# A minibinder against the thioesterase THEM4

The binder covers a patch of strands, loops and helix on the acyl-coenzyme A thioesterase THEM4 from a Bacteroidota bacterium. All structures and binding effects here come from computer predictions, not measurements.

Target sequence: MRKIINPYDTLPGSHCFGCSKQNLQGLQMEFYEEGEEIISRWTPKRAFQGYNNVLHGGIQATLMDEIASWLVYVKMLTAGVTSKLDIRYKKPVPIDQGALELRAKINEVKRNLVFISIVLYDAEKNLCSQAEAVFFTYSREYSQKHLGYPENPNLYEEEA

Starting binder, 84 residues: GRRRFDREEYDGFSDDEADLMEELANFFESYRDEYLPDDDDDDEDLEELFEDLEGLAMQMGRQQGFDPDEVRRMFRELKRYLRR

Backbone model:
């Protein structure tokens, strides 16, 4: 399992709600690759509560959208944009039991459409929600010129 | 195959605007091929596709710092091109 480098974290003005460490109001997600999956372990905060002790469904949607974006970044080697995110909420997610685990994988690629499955497990490994997403991929030239996608991406931290 | 957007036919746009229009044309073609593959549903379904794509165009233009009125102009020209 390899940790994915976020190349935007050191850029001035970086404030992505999902993944920027500079956004203290954001989710500050981190990502790892394991085989065909992208994985994120994320600890809820009270600030993201919906009903008492339950993680807000919109925050779950944001977590899912963000991991899917990074799946595209790593596996398709370009930036993407969300076309569709279809979520099923199966169980409430407690905010006080520790880190969640999200997993995302590509099911199919058709030209520049990418079909993605996402699952979210609570700290006790219960499947709490899942999603199917469709992303458009930008051409690599567009993403490099306009969206900051690196010419020579260094995707992974080295392991000692 | 299907006709691709040709930026040289439209000389009223900056290079950055033309770049965005090309990406939107690619999105339209892929979205249409997936969701309207057989030409079974015509003007109503195609118009819904354009409405969805216009929403995406506005989002993408906003992310790039484009004036919303310019994005609407770009999209009107792109829509005219894609309907041919």

The patch includes the target's nonpolar V81, L113, F115 and F136, basic K110, R111 and K145, and polar N112, Y138, S139, Y142 and H146. Each variant alters the current lead, initially the starting binder. Substituted residues are the binder's, in its first helix unless noted; their contact partners are the target's.

1. What follows from D19→P, E34→D and Y35→F, when D19 bonds to K145 and H146, E34 forms a salt bridge with K110, and Y35 grazes F115 and V134? Computed binding drops sharply, and the binder cannot be placed reliably. Proline may disrupt the helix, and the shorter aspartate may fall short of K110.

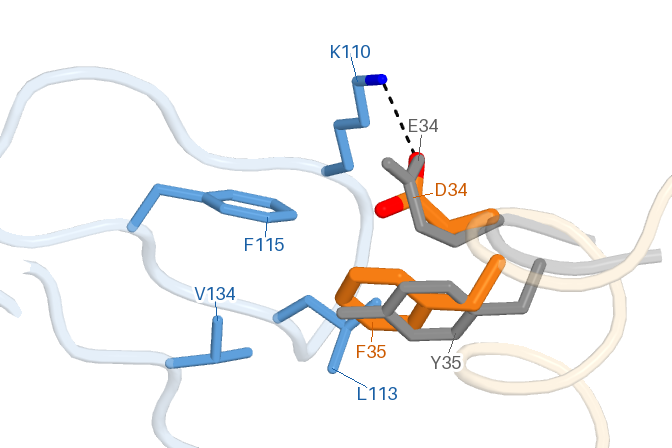
E34→D and Y35→F near the target's K110, L113, F115 and V134, with old side chains gray, new ones orange and target residues blue. Throughout, dashed lines are the polar contacts of just the one model drawn; the description keeps to bonds found in a majority of the models.

2. D16 rests against H146, E29 pairs with R111, and Y35 skims F115. How do D16→Q, E29→S and Y35→M fare? Computed binding goes down. Q16 and S29 only brush their partners, M35 makes no lasting contact, and the binder's E34 leaves F115. The lost salt bridge plausibly contributes.

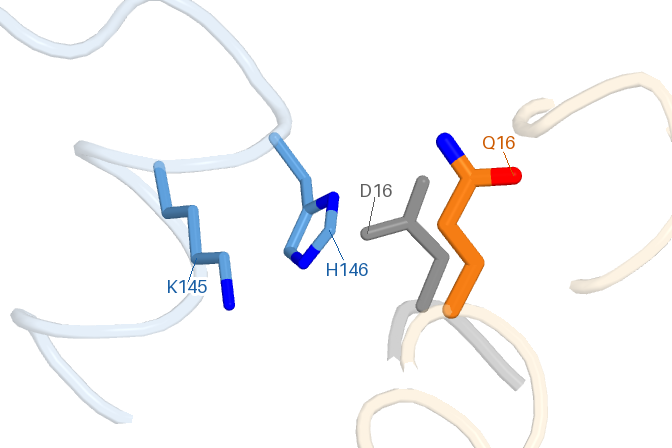
D16→Q beside the target's K145 and H146.

3. What about F27→S and E34→Q, where F27 lies against V81, F136, T137 and Y138, and E34 pairs with K110? Computed binding falls steeply, leaving the pose uncertain. Serine probably cannot fill the ring's space, and glutamine lacks the charge for a salt bridge.

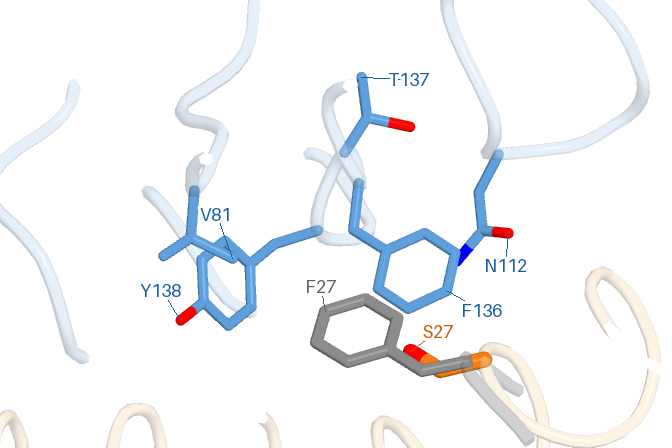
F27→S among the target's V81, F136, T137 and Y138.

4. E23 hydrogen-bonds to S139, E29 pairs with R111, and M74, in the third helix, has no stable partner. What do E23→Q, E29→N and M74→Q do? They lower computed binding. Q23 keeps the S139 bonds, and the binder's D16 and Q64 gain bonds to K145 and Y142. However, N29 hardly reaches R111 and the binder's L56 leaves F136, losses that may outweigh the gains.

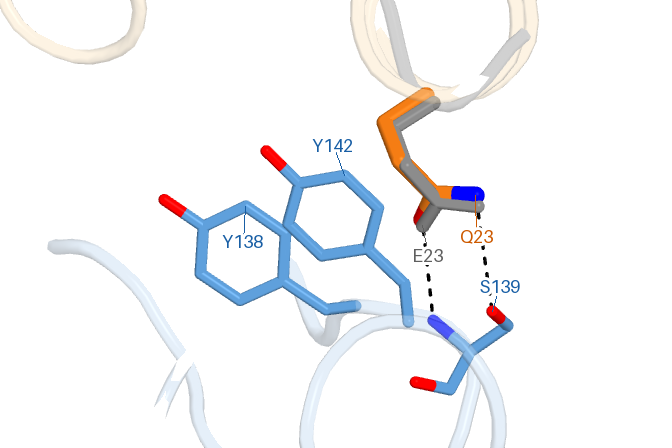
E23→Q with the target's Y138, S139 and Y142.

5. With F27 against F136, E29 paired with R111 and E34 with K110, what comes of F27→Q, E29→D and E34→M? A large fall in computed binding. Q27 hydrogen-bonds to N112 and the T137 backbone, and M34 still touches L113 and F115. These contacts apparently cannot replace the ring and both salt bridges.

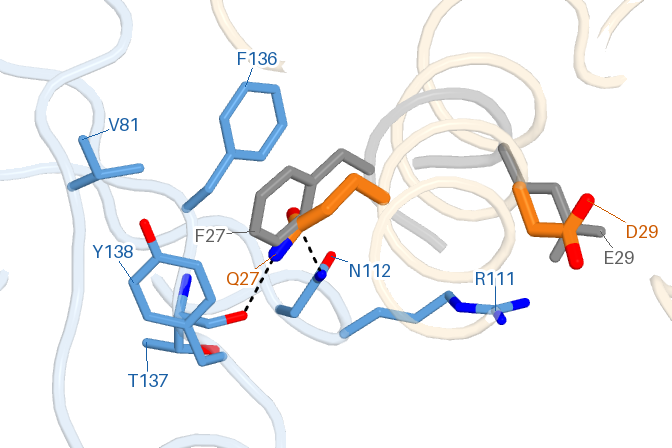
F27→Q and E29→D near the target's R111, N112, F136 and T137.

6. E23 bonds to S139, and M60, in the second helix, leans on Y138. How does the binder respond to E23→L and M60→I? Its computed binding goes far down. L23 touches Y138 and Y142 but cannot hydrogen-bond to S139, while I60 makes only glancing contacts. Either loss could be responsible.

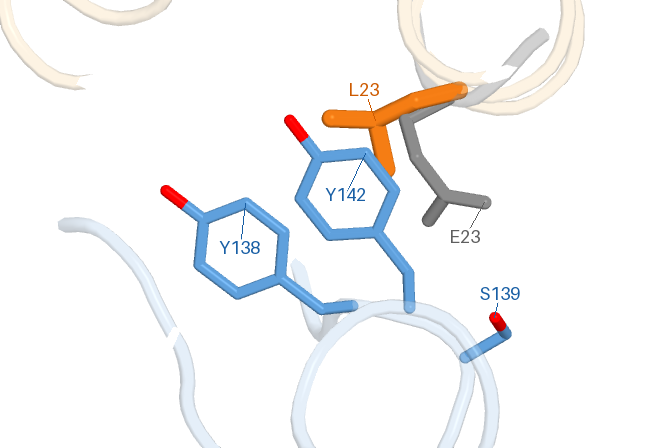
E23→L beside the target's Y138, S139 and Y142.

7. What happens with E23→R, F27→E and E34→L, replacing the partners of S139, F136 and K110 respectively? Computed binding plunges, and no dependable pose emerges. Likely costs include a charge placed against nonpolar surface and the missing K110 salt bridge.

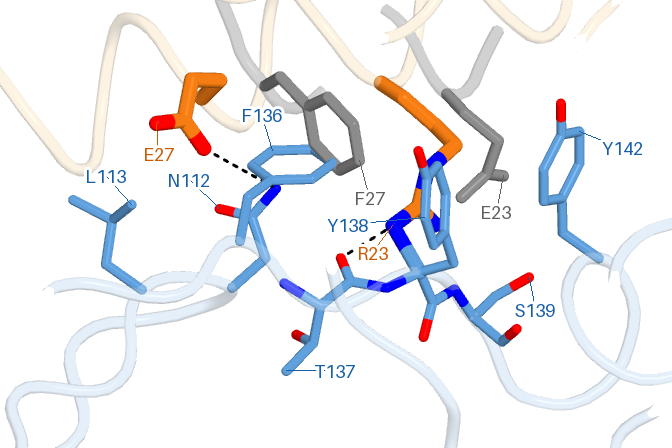
F27→E and E23→R near the target's F136, Y138, S139 and Y142.

8. D16 touches H146, F27 sits against F136, and S30 hydrogen-bonds to N112 beside L113. Where do D16→Q, F27→Y and S30→Y take computed binding? Steeply down, with the binder's position unresolved. Tyrosine may be too bulky at 30, or its hydroxyl poorly accommodated at 27.

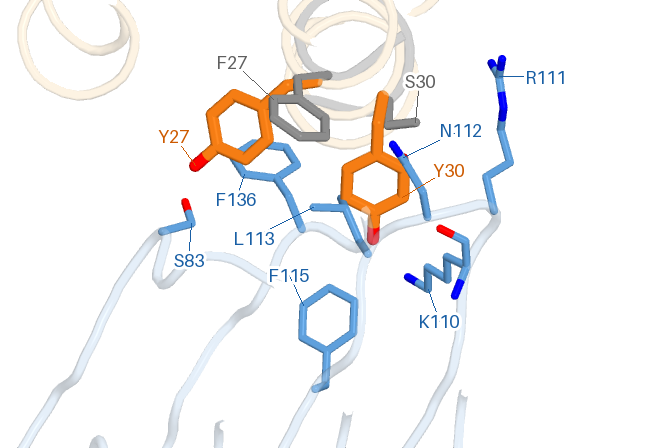
F27→Y and S30→Y, overlaid on the earlier pose, near the target's N112, L113 and F136.

9. How do E23→Y and E29→D compare with glutamates that bond to S139 and R111? Computed binding is much lower, and the placement is unreliable. The ring may not fit beside S139, and aspartate may again be too short for R111.

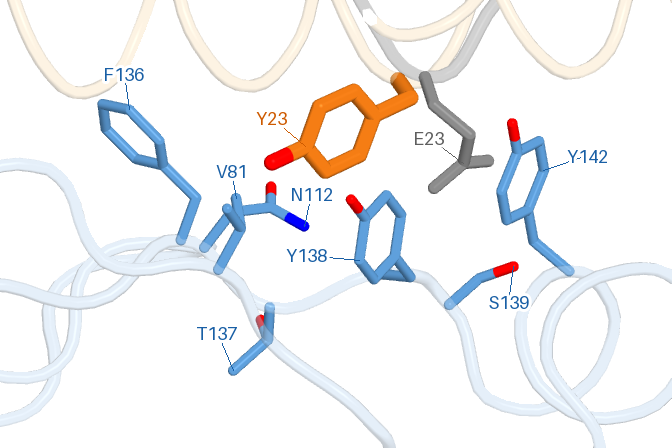
E23→Y near the target's Y138, S139 and Y142.

10. L20 just brushes Y142, while S30 bonds to N112. What is the effect of L20→M and S30→L? Computed binding declines heavily, without a trustworthy pose. Leucine has no hydroxyl for N112 and may crowd that loop, though M20 could share the blame.

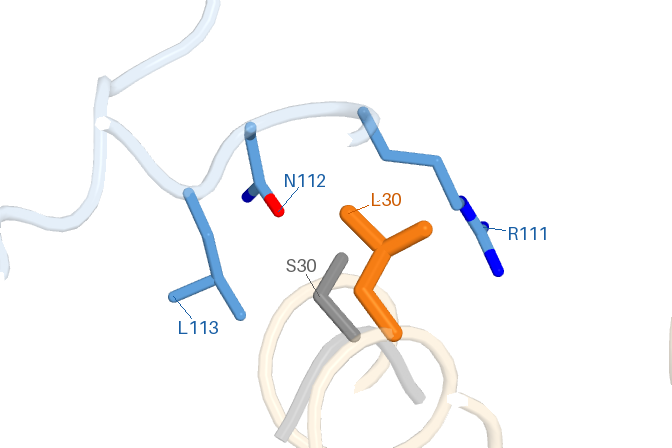
S30→L, overlaid on the earlier pose, beside the target's R111, N112 and L113.

11. What results from N26→W, F27→M and S30→P, given that N26 grazes N112, F27 covers F136 and S30 bonds to N112? Computed binding sinks a long way, and the docking is uncertain. Proline may distort the helix just where the ring is removed and a bulky tryptophan added.

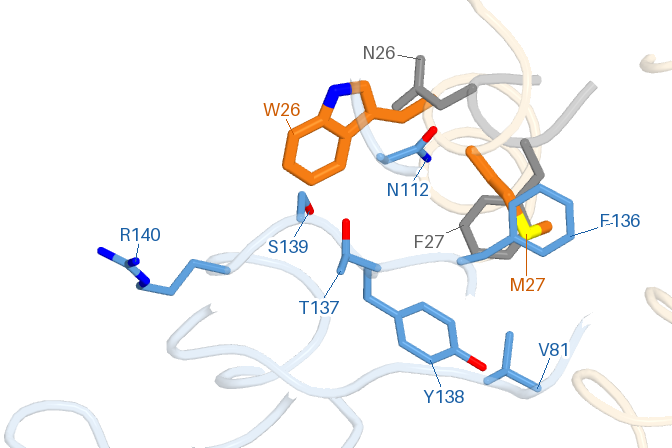
F27→M and N26→W, overlaid on the earlier pose, near the target's N112, F136 and Y138.

12. L20 lightly touches Y142, and Y31 rests on F136. How do L20→I and Y31→L fare? Computed binding goes up, and this variant becomes the current lead. I20 settles against Y142, L31 keeps the F136 contact, and the binder's F27 reaches N112. The binder's D16 and Q64 gain the same bonds as in variant 4, so improved nonpolar fit seems the likelier explanation, though neither substitution is tested alone.

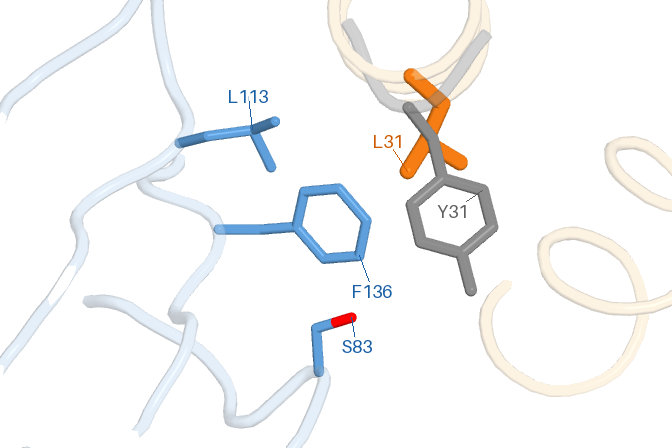
Y31→L with the target's S83, L113 and F136.

13. In this lead, E23 bonds to S139 and M60 lies against Y138 and Y142. What do E23→Q and M60→D bring? A steep drop in computed binding, with no reliable placement. Since Q23 keeps the S139 bonds in variant 4, a charge beside the tyrosines at 60 is one suspect.

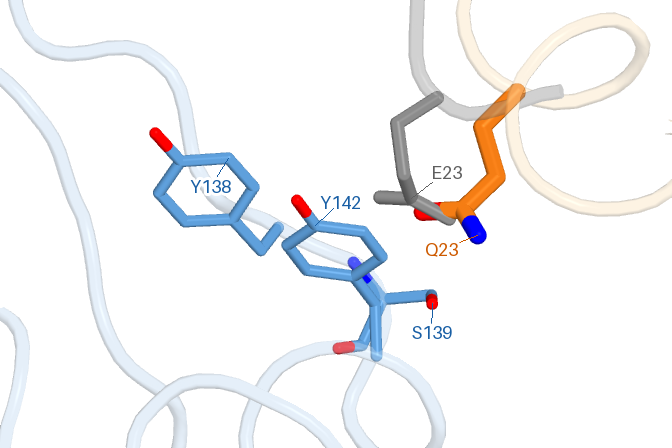
E23→Q, overlaid on the earlier pose, near the target's Y138, S139 and Y142.

14. Q64, in the second helix, hydrogen-bonds to Y142 and H146. What if Q64→L accompanies E23→Q and M60→D, at the S139 and Y138 contacts? Computed binding rises, and all three substitutions enter the current lead. Q23 keeps the S139 bonds, D60 hydrogen-bonds to Y138, L64 rests on H146, and the binder's L53 reaches F136. Only Q64→L separates this from variant 13, so it makes the difference in this setting, and D60 is not inherently unsuitable. Leucine may seat the second helix better, but the contacts do not fully explain the reversal.

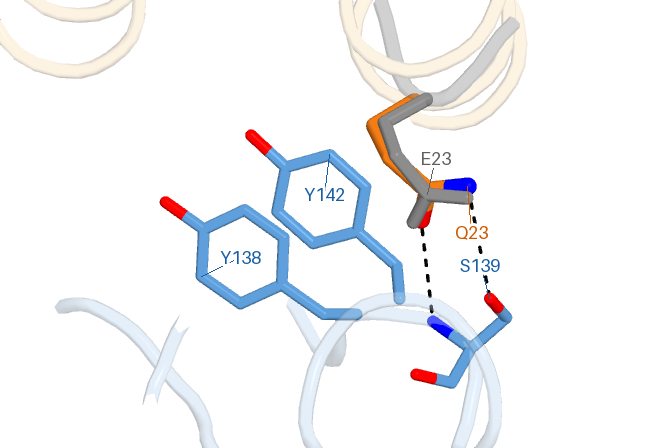
E23→Q among the target's Y138, S139 and Y142.

15. R4, in a binder loop, sits near the like-charged R111, with which E29 pairs. What follows from R4→E and E29→L? Computed binding goes down sharply. Neither new residue holds a target contact, and the binder's L53 leaves F136. Removing the repulsion apparently does not offset losing the salt bridge.

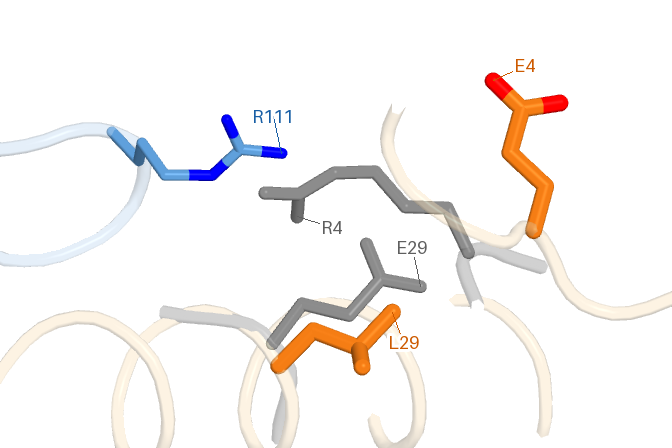
E29→L and R4→E near the target's R111.

The best design overall is variant 14, carrying L20→I, E23→Q, Y31→L, M60→D and Q64→L, with a confidently predicted interface.

Final sequence: GRRRFDREEYDGFSDDEADIMEQLANFFESLRDEYLPDDDDDDEDLEELFEDLEGLAMQDGRQLGFDPDEVRRMFRELKRYLRR

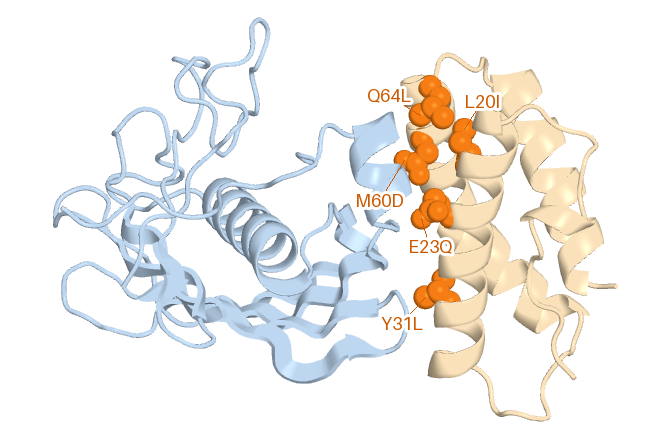
The final complex, with the target pale blue, the binder pale orange and side chains that differ from the start as orange spheres.

The predictions favor a nonpolar center, with the binder's F27, L31, L53 and L56 against the target's F136. Around it, they favor acidic binder residues facing basic target ones: D16 and D19 for K145, E29 and D33 for R111, and E34 for K110. Binder position 23 suits glutamate or glutamine, which hydrogen-bond to S139, and position 30 suits a small serine beside N112. Isoleucine at 20 is favored together with L31, while the Q23 and D60 pair is favored only alongside L64, against the target's H146.

The predictions argue against helix prolines, bulk at 30, replacing F27, and shortening or neutralizing E29 or E34. Because these substitutions come in groups, their individual costs remain inferences.